Designing a minibinder against a polyketide cyclase

The starting design is an 88-residue, three-helix binder set against a polyketide cyclase from a Deltaproteobacteria bacterium. The structures and outcomes that follow are a model's predictions, plausible but never checked by measurement.

Target: MSFSDYHFTTHWKIQAAPEAIYRVLKDGHRYQEWWKPAYVRTEKIGEKKVRALVRALLPYTLKFTTELIREQPPRELELRSTGELEGRGLWVLTPDEGATDVHFYWDVRANKRLLRWLSFLLKPVFKRNHDWVMRQGEPLLQEEVRRRGG

Starting binder: DSEELKRRAREVTDKIMKLSDEYVEFLKYGAPKYSEEEREEIMQRFNEEFQRLVGELKGLLSMLSEEDKEEIRKYFHKQVAKLAEKHD

In silico complex, binder last:
């Protein structure tokens, strides 16, 4: 029953002010520019909606759309995900002595047909794929914030 | 026959890992050498082969006992862990 349900928590430490980080994270349609190779394509499809194509360790893709449903700059960004990943995401930014602790909470159900029929093979792999994507993101976010002058 | 089916399932698993290793290497180091259109075509080929191999594995698993399926599942996850460690 819960084979497709995932609850991830990620913590990053970024050397920048929360405002600079927030601007980068809010620009979901630009993830394809810096969060490579995981975010292959990100397309703005509405004022607060971005369609994403993501790849990880295994050569399958996840297609999903995110919508910003709550914004509390520079501290919190909450999103709803639909498509092959369905659920909620929350970025929380906390200042810490000149740096920022960045937490991401990702509570989703994987609705990809491939994952459902091979759930006993692929469910733990999905967790490892997610962890790999997020481990790539920390140094890349740091670099992108610096690139934007933050 | 059961042992032969398990052997074949492990072989397909190994092919999936080899494909995935090449895919990650391409994502990290090979992709900059290609145009965006070429990269998408290459990535699509990786995806198509992956789906073919997973389908083959699914077929083999359907012929195994629950105990034997579990053995293959454990082998699969062990190989993924090795792949993840290599590309960490």

The binder's first helix lies along the target's L57–P59 loop. Its second reaches from that loop to a greasy helical patch at L114, W117, L118 and L121, and its third runs from target F120 toward W132 and R135. Replacements always refer to the binder, and each round is compared with the best design so far.

1. Q: Do L19→M, L27→R, R73→F and D88→L together tend to improve or spoil binding?

A: They are predicted to do neither, and are not kept. In the first helix, M19 still meets target P59, while R27 adds hydrogen bonds to the backbone of target P37, R55 and A56. At the other end, F73 loses target F120 and L88 gives up a salt bridge to target R135. Gains and losses may cancel.

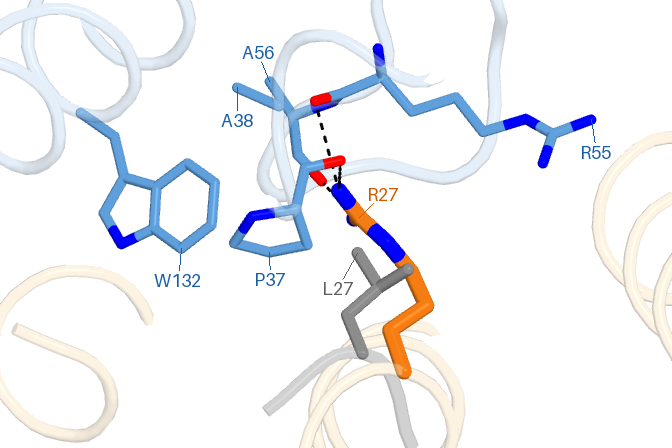
L27→R near target P37, R55 and A56, with the old side chain gray, the new one orange and target residues blue. Here and below, any dashes link polar atoms that lie close in one sampled model; only those that persist from model to model count as bonds in the text.

2. Q: Would K58→L be a gain or a loss?

A: A predicted gain, and it is carried forward. In the second helix, lysine rests against target W117, whereas leucine reaches both W117 and L118. An uncharged, greasy side chain probably suits this patch better. Elsewhere, binder Y23 gains a hydrogen bond to the backbone of target A56, and binder E40 a salt bridge to target R55.

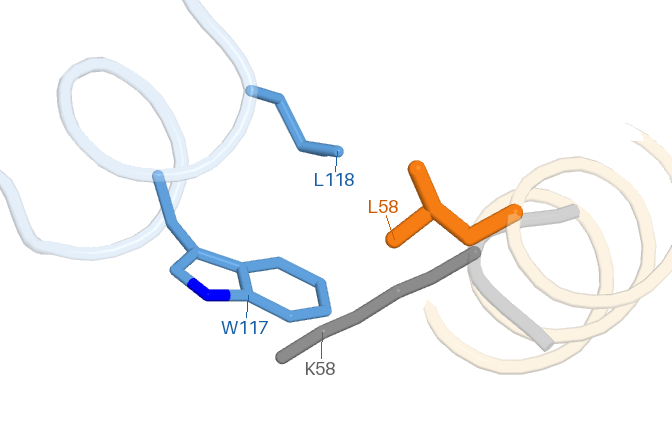
K58→L beside target W117 and L118.

3. Q: Could A84→Y strengthen binding?

A: No, it is predicted to weaken it. The third-helix alanine only grazes target L57 and W132. Tyrosine presses against both, reaches R128 and hydrogen-bonds to N129. However, binder Y23 loses target A56 and binder L27 loses target P37, so the ring may unsettle the fit in this setting.

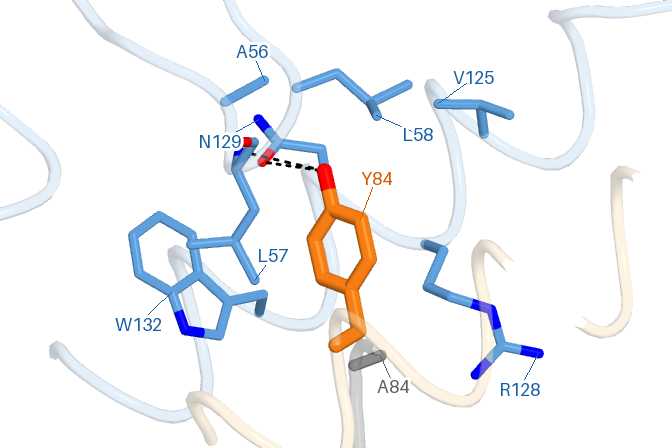
A84→Y among target L57, R128, N129 and W132.

4. Q: Is S20→N likely to hurt the interaction?

A: Yes, badly, the model predicts. This first-helix serine just brushes the target's L57–P59 loop, and with asparagine the binder can no longer be placed reliably. There may be too little room for a larger polar group.

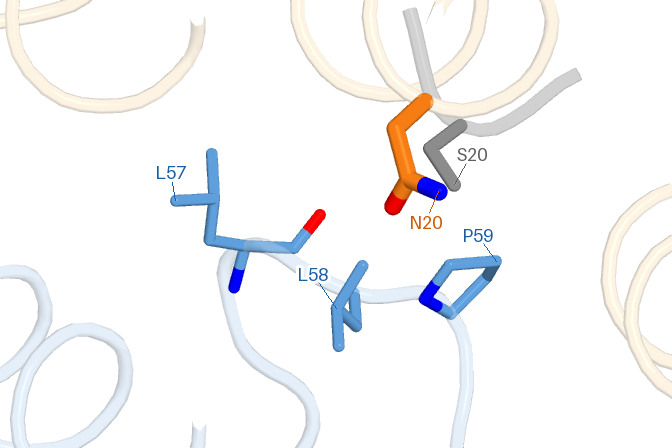
S20→N beside target L57, L58 and P59.

5. Q: Verdict on V24→M?

A: Strongly detrimental to predicted binding. The first-helix valine lies against target L57, and methionine extends to W132 as well. Meanwhile, binder E40 loses its salt bridge to target R55, and binder N47 its hydrogen bond to P59. The longer chain may disturb how the binder sits.

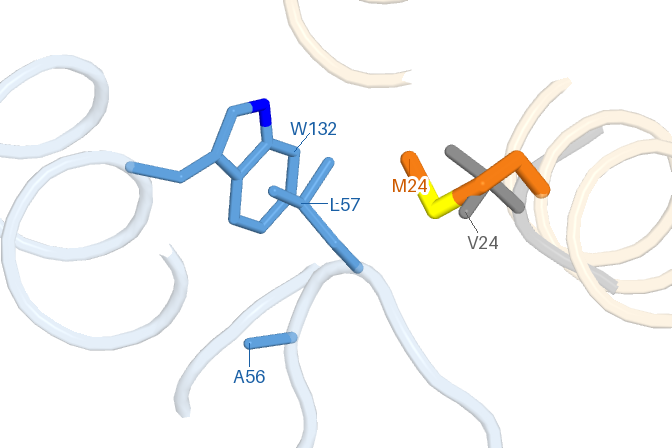
V24→M near target L57 and W132.

6. Q: Is the Y23→M variant worse at binding than the best design so far?

A: Yes, far worse in the model. From the first helix, tyrosine covers target A56 through P59 and hydrogen-bonds to the backbone of A56 and L58. Methionine has neither the ring nor the hydroxyl, which may be why no dependable binding arrangement emerges.

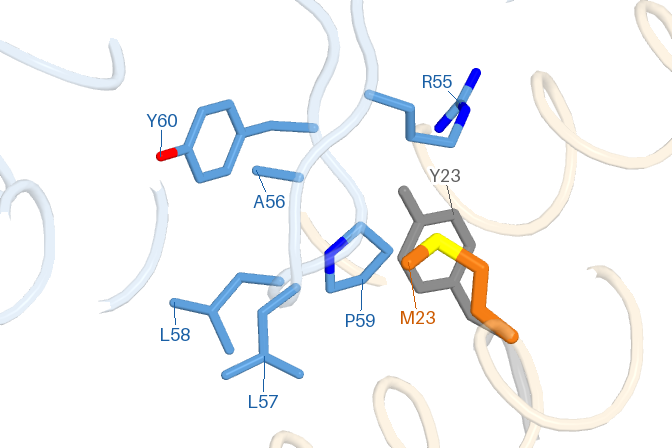
Y23→M along the target's A56–Y60 loop.

7. Q: Do Y23→L, K28→H, V54→Q and L57→Y together improve or spoil binding?

A: They are predicted to spoil it severely, leaving the binder's placement uncertain. Y23 again loses its ring, and K28 only skims target P37 and W132 to begin with. In the second helix, the greasy contacts of V54 with target L118 and of binder L57 with target L121 are handed to more polar side chains. Losing Y23 could be enough, but the four effects cannot be separated.

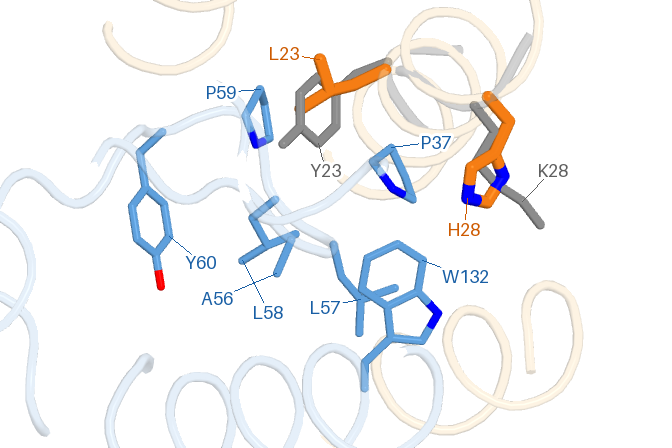
Y23→L and K28→H, overlaid on the earlier design's pose, near target P37, A56–Y60 and W132.

8. Q: Would N47→Y be a gain or a loss?

A: Neither is predicted, so asparagine stays. This second-helix position trades a hydrogen bond to the backbone of target P59 for contact with target Y60, apparently an even exchange.

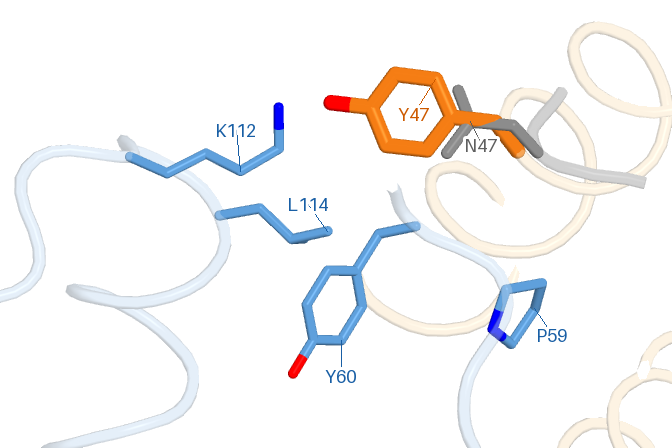
N47→Y near target P59 and Y60.

9. Q: Could M43→S boost binding?

A: No, predicted binding falls. The second-helix methionine spans target R55, P59 and Y60, while serine offers only a hydrogen bond to R55. Binder Y23 also loses target A56 and L57. One polar link seems a poor substitute for that broad cover.

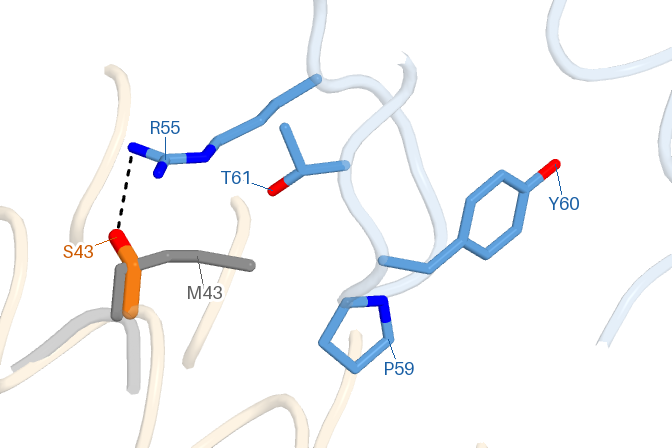
M43→S near target R55, P59 and Y60.

10. Q: Is E70→Q likely to hurt the interaction?

A: No, predicted binding stays level, and the replacement is left behind. In the third helix, glutamine makes fuller contact with target F120 than glutamate does, and binder R73 gains a hydrogen bond to that residue's backbone. Neither addition appears to matter much.

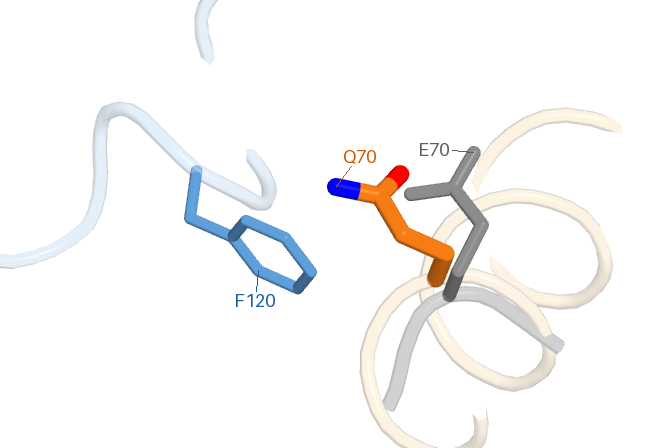
E70→Q beside target F120.

11. Q: Verdict on L27→H, V54→N, L58→F and A84→I together?

A: Very detrimental, by prediction. H27 keeps target R55 but loses P37, and F58 keeps target W117 but loses L118. N54 puts a polar amide against that same L118, while I84 reaches target L57 and R128. A poorer match to the greasy patch is plausible, though no single replacement can be blamed.

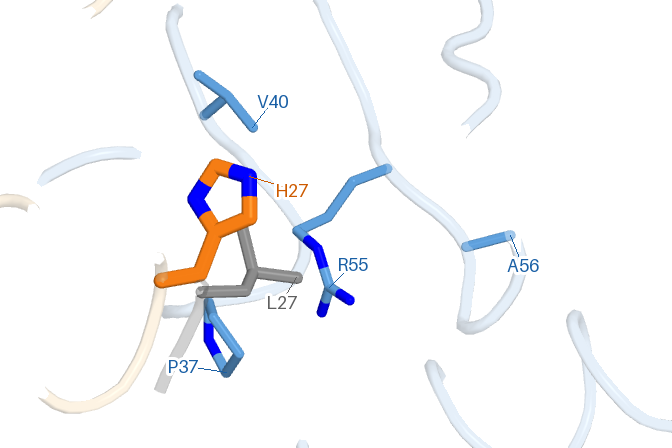
L27→H near target P37 and R55.

12. Q: Is the E70→G variant worse at binding than the best design so far?

A: No, they are comparable in the model, and glutamate stays. Glycine gives up a faint contact with target F120. Together with round 10, this suggests that position 70 contributes little.

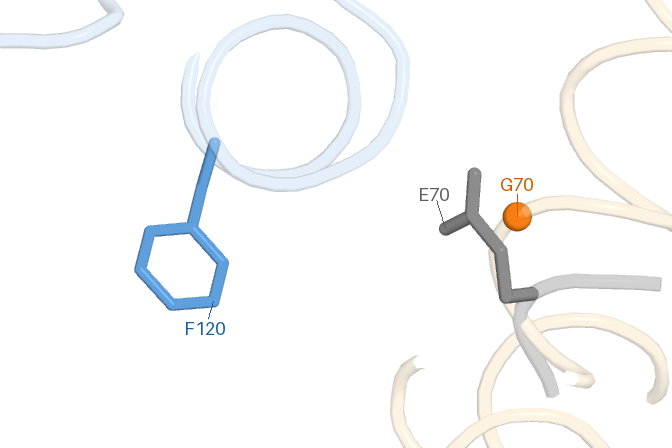
E70→G near target F120.

13. Q: Do N47→D, A81→D, A84→Y and D88→E together improve or spoil binding?

A: They are predicted to spoil it. D47 hydrogen-bonds to target T61 and forms a salt bridge with K112, and third-helix D81 forms one with target R128. Y84 repeats its round 3 contacts, while E88, at the binder's tip, lets go of target R135. Binder Y23 and L27 again lose target A56 and P37. The new charge pairs do not add up to a better design.

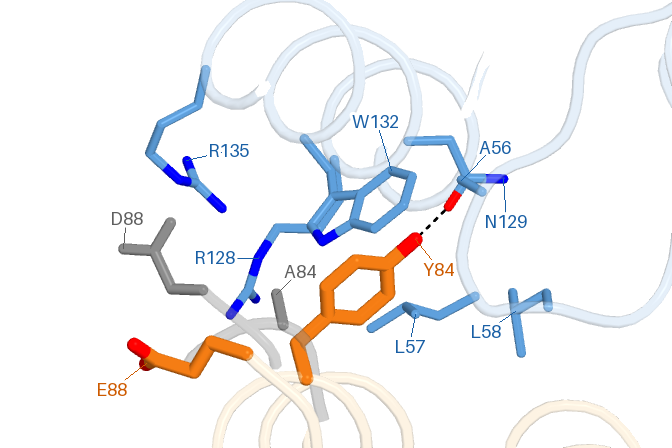
A84→Y and D88→E near target L57, R128, N129, W132 and R135.

14. Q: Would F46→Y, N47→E, L83→F and A84→Y together be a gain or a loss?

A: A predicted gain, and all four are carried forward. Y46, like the phenylalanine before it, hardly meets target P59. E47 exchanges the hydrogen bond to P59 for contact with target Y60, hydrogen bonds to T61 and a salt bridge to K112. F83 extends leucine's contact with target L57 to include L58, and Y84 meets both of these and R128.

The binder also shifts, bringing its F50 onto target L118. Since Y84 alone is unfavorable and D47 makes similar links in a weaker design, the benefit probably depends on the combination. The A56 and P37 contacts vanish here too, so their loss cannot fully explain earlier setbacks.

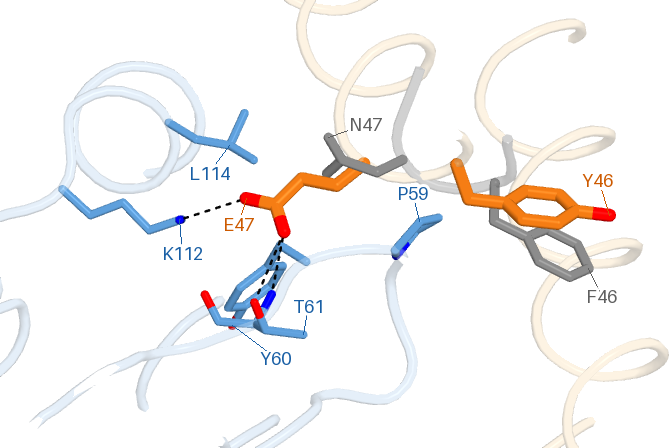
N47→E and F46→Y near target P59, Y60, T61 and K112.

15. Q: Could Q51→W, F83→W, H87→L and D88→E together strengthen binding?

A: No, they are expected to reduce it. In the second helix, Q51 lies against target L114 and W117, but W51 meets Y60, K112 and L122 instead, and binder F50 loses target L114 and L118. W83 retains target L57 and L58, L87 gains firmer contact with L57, and E88 keeps the R135 salt bridge. Reduced cover of the greasy patch may be the cost, though the replacement responsible is not isolated.

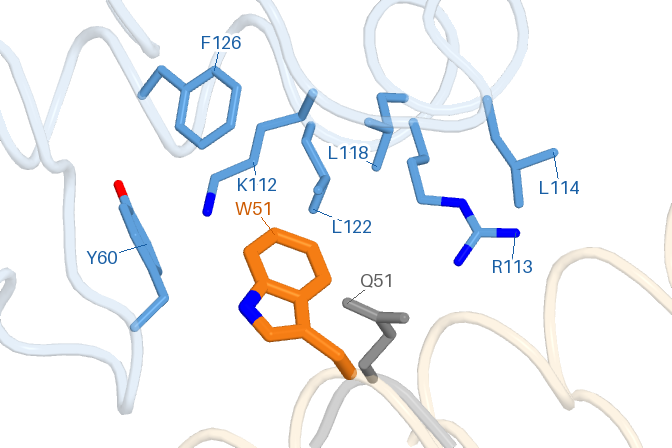
Q51→W among target Y60, K112, L114 and L122.

16. Q: Is R73→E likely to hurt the interaction?

A: No, it is predicted to stay about the same, and arginine remains. This third-helix position swaps a hydrogen bond to the backbone of target F120 for contact with L121. Tolerance of the reversed charge suggests that charge matters little here.

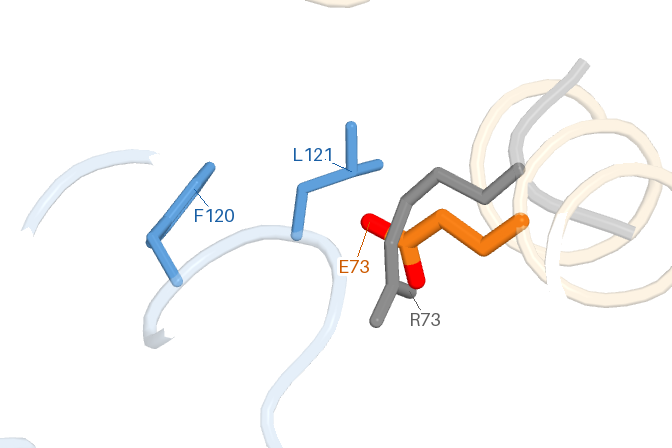
R73→E beside target F120 and L121.

The best design overall comes from round 14 and carries F46→Y, N47→E, K58→L, L83→F and A84→Y. Its predicted binding is far better than the start's, and the model is confident of its interface.

Final binder: DSEELKRRAREVTDKIMKLSDEYVEFLKYGAPKYSEEEREEIMQRYEEEFQRLVGELLGLLSMLSEEDKEEIRKYFHKQVAKFYEKHD

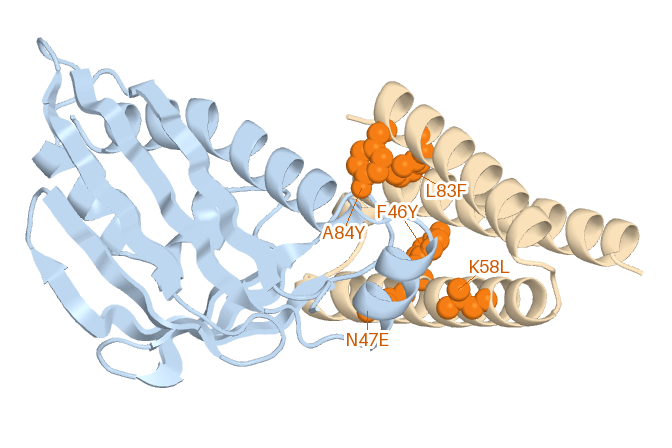
The whole final complex, with the target pale blue, the binder pale orange and side chains that differ from the start as orange spheres.

The predictions favor a binder that covers two greasy areas. At the target's L57–P59 loop, they favor tyrosine at binder position 23, compact side chains at 20 and 24, and methionine over serine at nearby 43. Aromatic F83 and Y84 suit this loop as part of the round 14 combination. At the target's L114–L122 patch, the interface rests on nonpolar binder residues F50, V54, L57, L58 and F76, with the clearest evidence for leucine over lysine at 58.

Around these areas, binder E40, E47 and D88 pair with target R41, K112 and R135, though none is shown to help on its own, and positions 70 and 73 appear tolerant. The predictions argue against removing the Y23 ring, enlarging 20 or 24 and shrinking 43. More tentatively, they discourage polar side chains at 54 and tryptophan at 51. An added contact appears worthwhile only when the rest of the binder still fits.